User: The target is a homolog of the TATA-binding transcription initiation factor from Halobacterium salinarum NRC-34001.

Target sequence: MEDPKDTITIENVVASTAIEQELDLSRVAMDLEGADYDPEQFPGLVYRLDEPSVVALLFGSGKLVITGGKHPVDAEHAVDTIDSRLEDLGLLDGYGDRAK

Starting minibinder: LKFRRAQGLYILVDPERPENILAVDPRVVKDKNGRIRYVLSLIFITEDGVYSYIIVVDDYRLLIDDDFIRRLMEEKYREFLSQ

Predicted structure:
């Protein structure tokens, strides 16, 4: 007798969140390796990560949409990675300037 | 409607309603029994939120068939607008 829980398959994990600031997507695209930004075709920036293997959509408003996760924690790890990379590149310096 | 491919996603943008984005994430999924499934994950990004669902296809070539995916996205976007 097959237990339904034994046949559960996660098809995809899609998550959304927001960085609490606007983003200059042209600057992000210049500095962030793996970013795809063509505002004439799509107002958001598409950023692929390899580990975890996911794709993120970044918008000028700071909105973030992540797809391709196998587990919910993949989305959390992706957000941490993106936030860290943007901060390291000086692209999140609004509140950092205030702190100085 | 503007259609493009980026980083493995297909993206559809409505220039008259730029707040609405439809993305398709084509995926190959392996279940616990090793069976392979071909899935198109449709993702609607709107002012009201983000929601998604999947469409299973029988042929892996449909995951990279630009014409098929574009027509599907246009159909599903128009259905979304009619709601």
């Amino acid at each position: 007798m097959e237990d339904p829980k034994d046949t559960i398959t996660i098809e995809n994990v899609v998550a959304s969140t927001a960085i609490e600031q606007e983003l200059d997507l042209s600057r992000v695209a210049m500095d962030l390796e793996g970013a795809d930004y063509d505002p004439e075709q799509f107002p958001g920036l598409v950023y692929r990560l390899d580990e975890p293997s996911v794709v993120a959509l970044l918008f000028g408003s700071g909105k973030l949409v992540i797809t391709g996760g196998k587990h919910p924690v993949d989305a959390e790890h992706a957000v941490d990675t993106i936030d860290s990379r943007l901060e390291d590149l000086g692209l999140l310096d609004g509140y950092g300037d205030r702190a100085k | 409607l503007k259609f493009r491919r980026a980083q493995g996603l297909y993206i559809l943008v409505d220039p008259e309603r730029p707040e609405n984005i439809l993305a398709v994430d084509p995926r190959v999924v392996k279940d616990k029994n090793g069976r392979i499934r071909y899935v198109l994950s449709l993702i609607f990004i709107t002012e009201d939120g983000v929601y998604s669902y999947i469409i299973v296809v029988d042929d892996y070539r449909l995951l990279i068939d630009d014409d098929f995916i574009r027509r599907l996205m246009e159909e599903k976007y128009r259905e979304f607008l009619s709601q």

The structures and binding effects discussed here may be plausible, but they are computed, not measured. What does the binder substitution D31E do?

Advisor: D31E is predicted to leave the stability of the complex about the same. The binder's Asp31, in a loop, rests against target Thr9, whereas the longer glutamate only grazes it. That contact seems to matter little, and the starting sequence remains the working design.

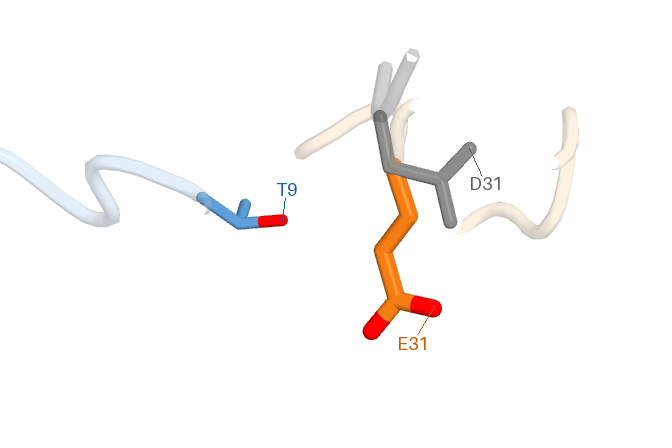
D31E beside target Thr9, with the old side chain in gray, the new one in orange and the target in blue. The close-ups each come from a single predicted structure, whose polar contacts are dashed; the text counts only contacts that most of the models share.

User: What about I43R?

Advisor: I43R is predicted to destabilize the complex greatly and is not kept. Ile43, on the binder's fourth strand, lies against target Val14 and Thr67. With arginine, no reliable binding arrangement emerges, probably because a long, charged side chain is hard to bury on this largely nonpolar patch.

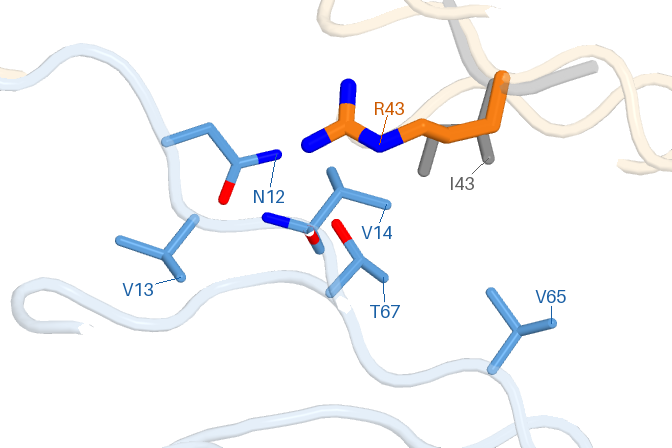
I43R laid onto the working design's pose, with target Asn12, Val14, Val65 and Thr67.

User: And I45Y, on the same strand?

Advisor: A large destabilization is predicted for I45Y too, so isoleucine stays. The binder's Ile45 sits against target Phe59 and Val65, while the tyrosine design cannot be placed with confidence. The site may lack room for the ring or a partner for its hydroxyl.

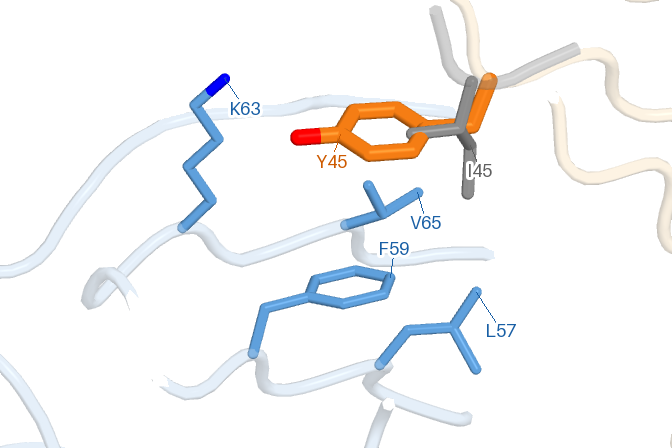
I45Y with target Leu57, Phe59, Lys63 and Val65.

User: How does I21A fare?

Advisor: Predicted stability hardly moves with I21A, and the working design is unchanged. Ile21, on the binder's third strand, touches target Phe42 and Phe59. Alanine still reaches Phe42, which suggests that the Phe59 contact from this position is dispensable.

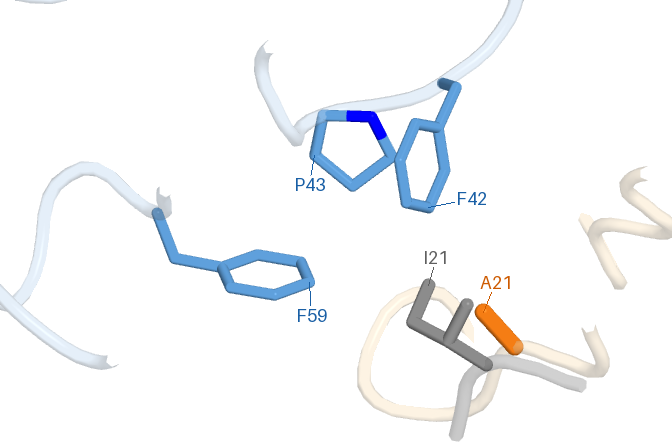
I21A with target Phe42, Pro43 and Phe59.

User: What happens with R27K?

Advisor: R27K is predicted to be about neutral and is not adopted. Arg27, on the binder's third strand, leans on target Asn12 and Gly68 and hydrogen-bonds to the Gly68 backbone. Lysine preserves the charge and that bond, giving up the packing at no evident cost.

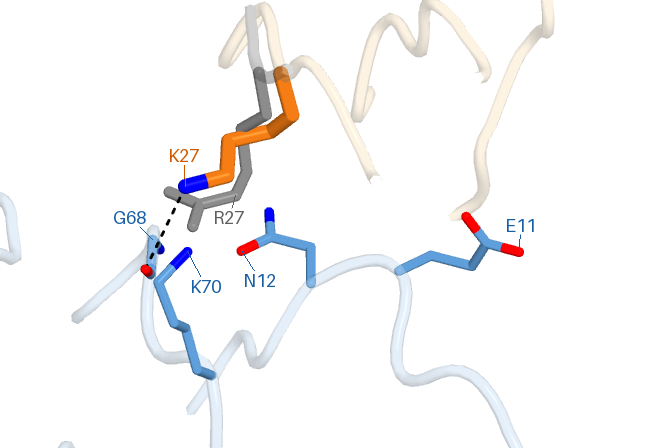
R27K with target Glu11, Asn12, Gly68 and Lys70.

User: What does I43V do?

Advisor: I43V is predicted to destabilize the complex sharply, so Ile43 stays in the binder. Valine still meets target Val14 but no longer reaches Thr67. The binder's Asp25 also loses its packing and hydrogen bond with Thr67, along with its bond to the target's Gly68 backbone. Valine is only one carbon smaller, so the fit here appears to be exacting.

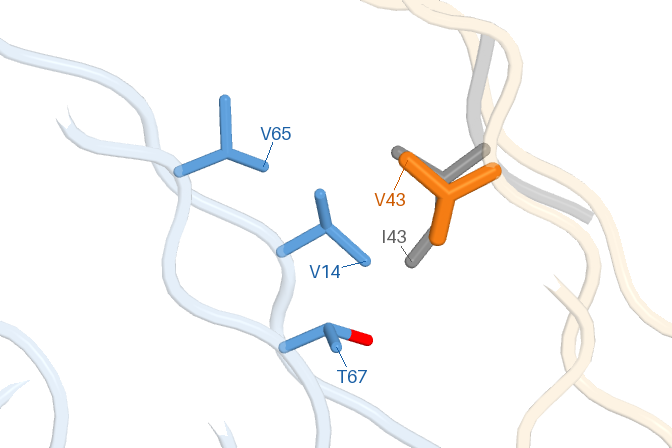
I43V with target Val14, Val65 and Thr67.

User: How about D31M?

Advisor: The complex is predicted to be about as stable with D31M as without it, and the substitution is set aside. Methionine rests on target Thr9 as aspartate does, while the binder's Arg27 comes near the similarly charged target Lys70. Binder position 31 apparently has no need for a negative charge.

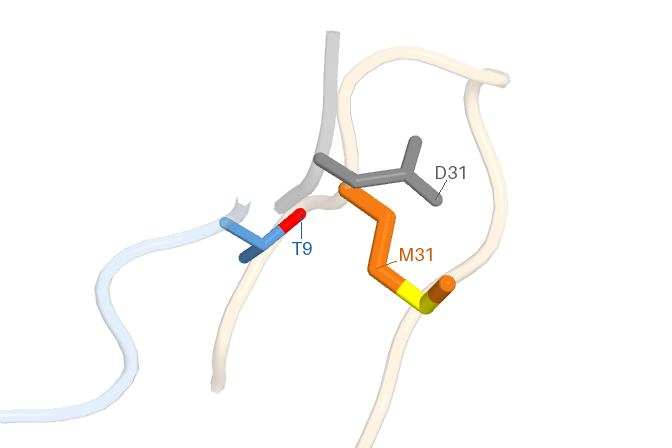
D31M beside target Thr9.

User: And R27N?

Advisor: R27N makes no appreciable difference to predicted stability, so the working design stands. Asparagine lacks arginine's packing and hydrogen bond at target Gly68 and merely brushes target Asn12 and Lys70. The binder's Ser41 also stops packing against Asn12. Arginine's contacts seem to bring little net benefit.

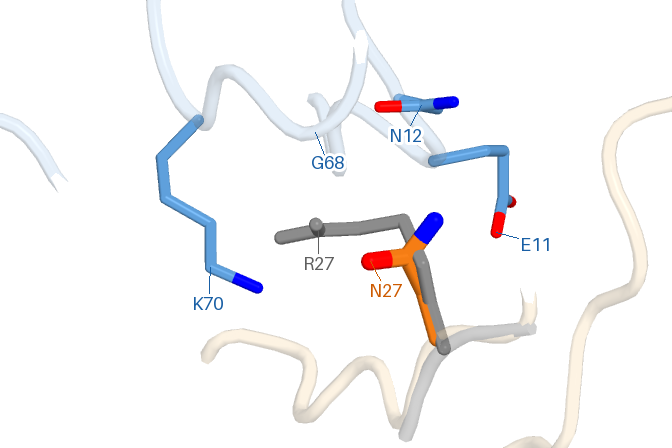
R27N with target Glu11, Asn12, Gly68 and Lys70.

User: What comes of V39F?

Advisor: V39F is predicted neither to stabilize nor to destabilize the complex noticeably, and is not carried forward. Val39, on the binder's fourth strand, hardly reaches target Glu11, whereas phenylalanine lies against both Glu11 and Asn12. Binder Lys32 gains contact with target Thr7, and binder Ile54 with Asn12. However, the binder's Arg27 and Ser41 lose their packing against Asn12, and its Val29 leaves Glu11, so gains and losses may cancel.

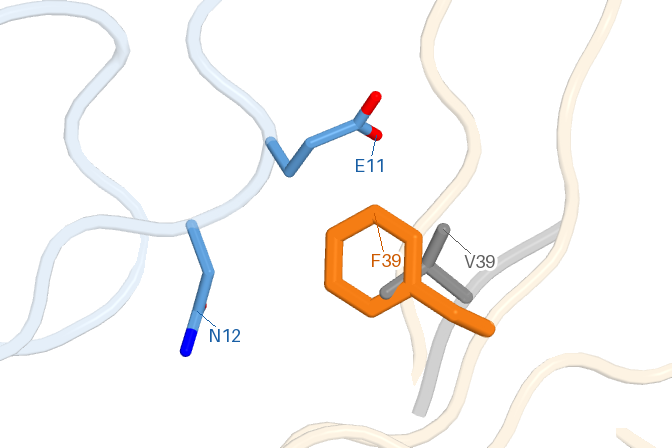
V39F with target Glu11 and Asn12.

User: What is the effect of I11R?

Advisor: I11R is predicted to destabilize the complex severely and is dropped. Ile11, on the binder's second strand, presses against target Phe42, and the arginine design has no dependable docked position. The likely cause is a charge placed where an aromatic ring had a hydrophobic partner.

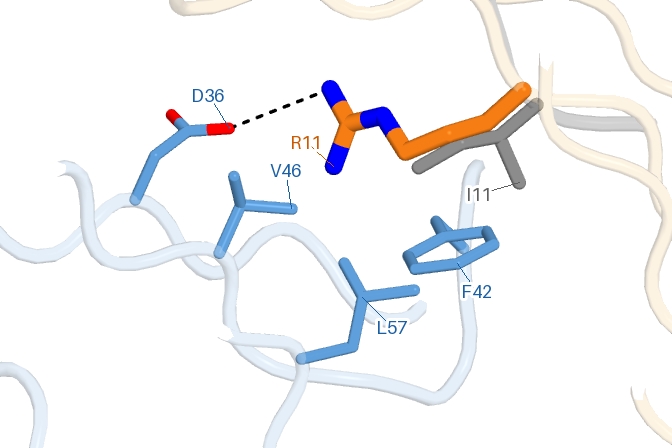
I11R with target Asp36, Phe42, Val46 and Leu57.

User: How does V29P fare?

Advisor: V29P is predicted to stabilize the complex, and this becomes the working design. Val29, in a binder loop, touches target Glu11, and proline keeps that contact while adding target Thr9. The binder's Asp31 shifts from Thr9 to target Thr7. Its Arg27 leaves target Asn12, bonds to the backbone of target Ser53 and approaches the positive target Arg48. Proline may help through the added packing or by stiffening the loop, though these effects cannot be separated.

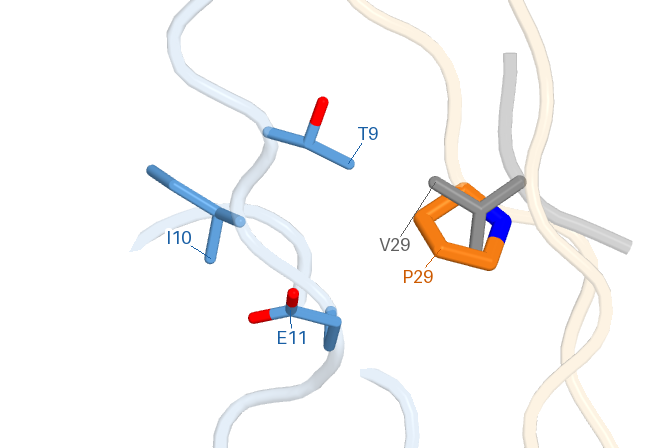
V29P with target Thr9, Ile10 and Glu11.

User: What about Q7D?

Advisor: The prediction is that Q7D destabilizes the complex, so glutamine is retained. The binder's loop residue Gln7 lies against target Asp36, Val46 and Arg48, with backbone-mediated hydrogen bonds to target Gly34 and Arg48. Aspartate still touches Val46 and Arg48 but loses those bonds and brings its negative charge close to Asp36, which plausibly explains the cost. Elsewhere, binder Ile21 gains target Pro43, and binder Arg27 moves away from target Arg48 and Ser53.

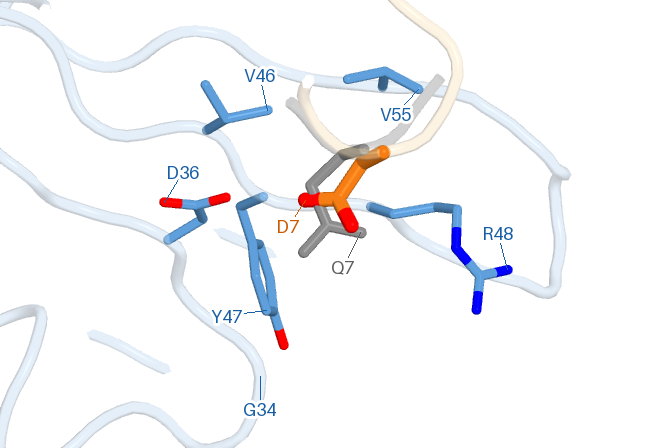
Q7D with target Gly34, Asp36, Val46 and Arg48.

User: And A6P?

Advisor: A6P is predicted to destabilize the complex greatly and is not kept. Ala6, on the binder's first strand, sits on target Val46. Proline holds that contact and adds target Asp36, while binder Arg27 again leaves target Arg48 and Ser53. These contacts do not explain so large a loss. Proline lacks a backbone NH and restricts backbone angles, so it may distort the strand.

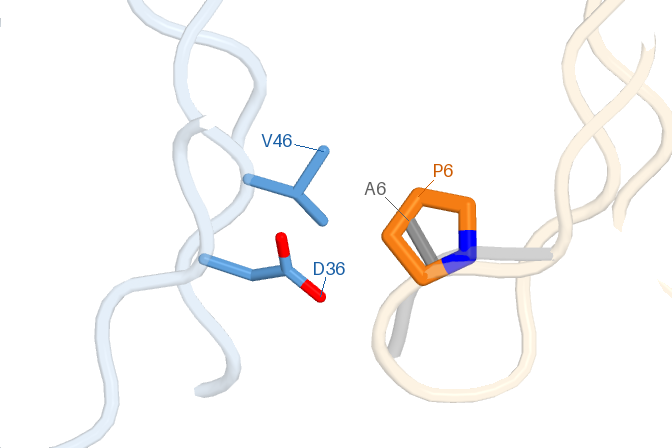
A6P with target Asp36 and Val46.

User: What does V13L do?

Advisor: Destabilization is predicted for V13L, so valine stays. In the working design, Val13 on the binder's second strand contacts target Phe42, whereas leucine meets target Pro43 instead. The compact, branched valine, which also suits a strand, may fit the aromatic ring better.

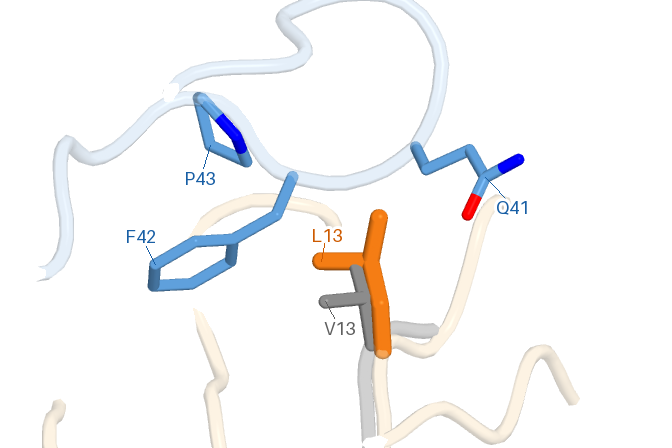
V13L with target Gln41, Phe42 and Pro43.

User: How about S52D?

Advisor: S52D leaves predicted stability essentially unchanged and is not adopted. Serine and aspartate at this spot on the binder's fifth strand both touch target Val14. The hydrogen bond from binder Arg27 to target Ser53 disappears, suggesting that it contributes little.

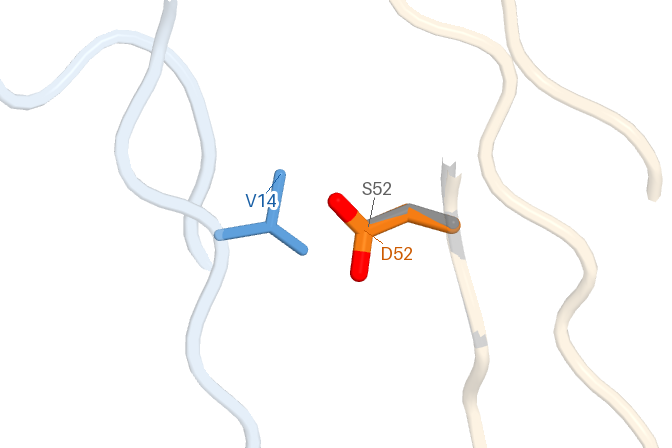
S52D beside target Val14.

User: What does I43V do now that the binder carries Pro29?

Advisor: Once again, I43V is predicted to destabilize the complex heavily and is discarded. Valine keeps target Val14 and loses target Thr67. Binder Ser52 comes off Val14, and binder Arg27 returns from target Arg48 and Ser53 to Asn12. The binder's Asp25 holds its contacts this time, so the missing contact between position 43 and Thr67 is the likelier common cause.

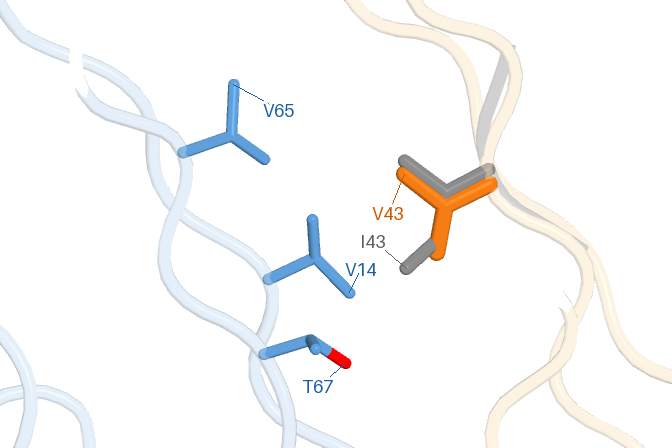
I43V with target Val14, Val65 and Thr67.

User: What happens with R27L?

Advisor: R27L is predicted to stabilize the complex and joins V29P in the working design. The binder's Arg27 touches target Gly68 and bonds to the target's Ser53 backbone, but sits near the like charge of target Arg48. Leucine sheds both the bond and the repulsion, and settles against target Asn12 and Gly68. Charge removal may be only part of the benefit. Uncharged asparagine makes no difference, albeit before Pro29 is present, so leucine's nonpolar packing probably matters too.

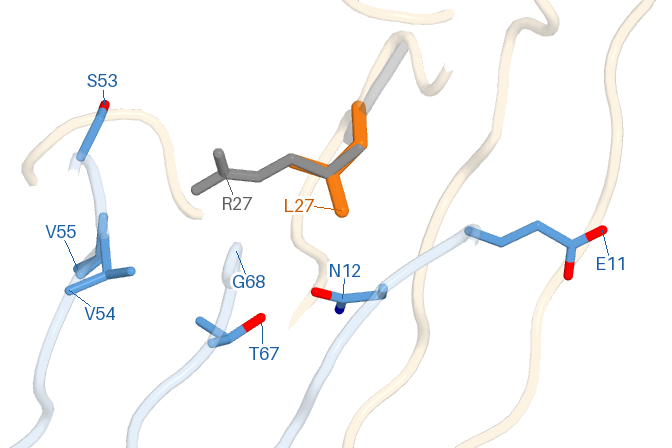
R27L with target Asn12, Ser53, Thr67 and Gly68.

User: Which design is best overall?

Advisor: The design carrying V29P and R27L is predicted to form a far more stable complex than the starting binder, and its interface is modelled with confidence.

Final sequence: LKFRRAQGLYILVDPERPENILAVDPLVPKDKNGRIRYVLSLIFITEDGVYSYIIVVDDYRLLIDDDFIRRLMEEKYREFLSQ

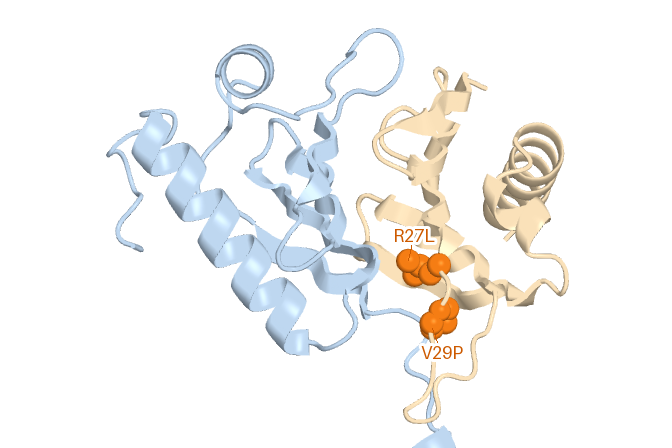
The whole final complex, with the target in pale blue, the binder in pale orange and the V29P and R27L side chains as orange spheres.

User: What does this target want from a binder?

Advisor: The predictions favor closely fitted hydrophobic side chains across the target's strands and its Phe42 loop. The binder's Ile43 should span target Val14 and Thr67, its Ile45 should meet target Phe59 and Val65, and its Ile11 and Val13 should cover Phe42. Alanine suits binder position 6, against target Val46, and glutamine suits position 7, where it forms hydrogen bonds without repelling target Asp36. The predicted gains come from proline at binder position 29, against target Thr9 and Glu11, and leucine at 27, against target Asn12 and Gly68.

The final model also has salt bridges from binder Arg4, Arg35 and Arg37 to target Asp36, Glu2 and Glu11, respectively. Binder Leu9 rests on target Val55, Leu57 and Thr67, and binder Asp25 hydrogen-bonds to Thr67 and Gly68, though no substitution tests any of these. Binder positions 21, 31, 39 and 52 tolerate the changes tried.

In the binder, the predictions argue against arginine at 11 or 43, a shorter side chain at 43, tyrosine at 45, leucine at 13, aspartate at 7 and proline within the strand at 6.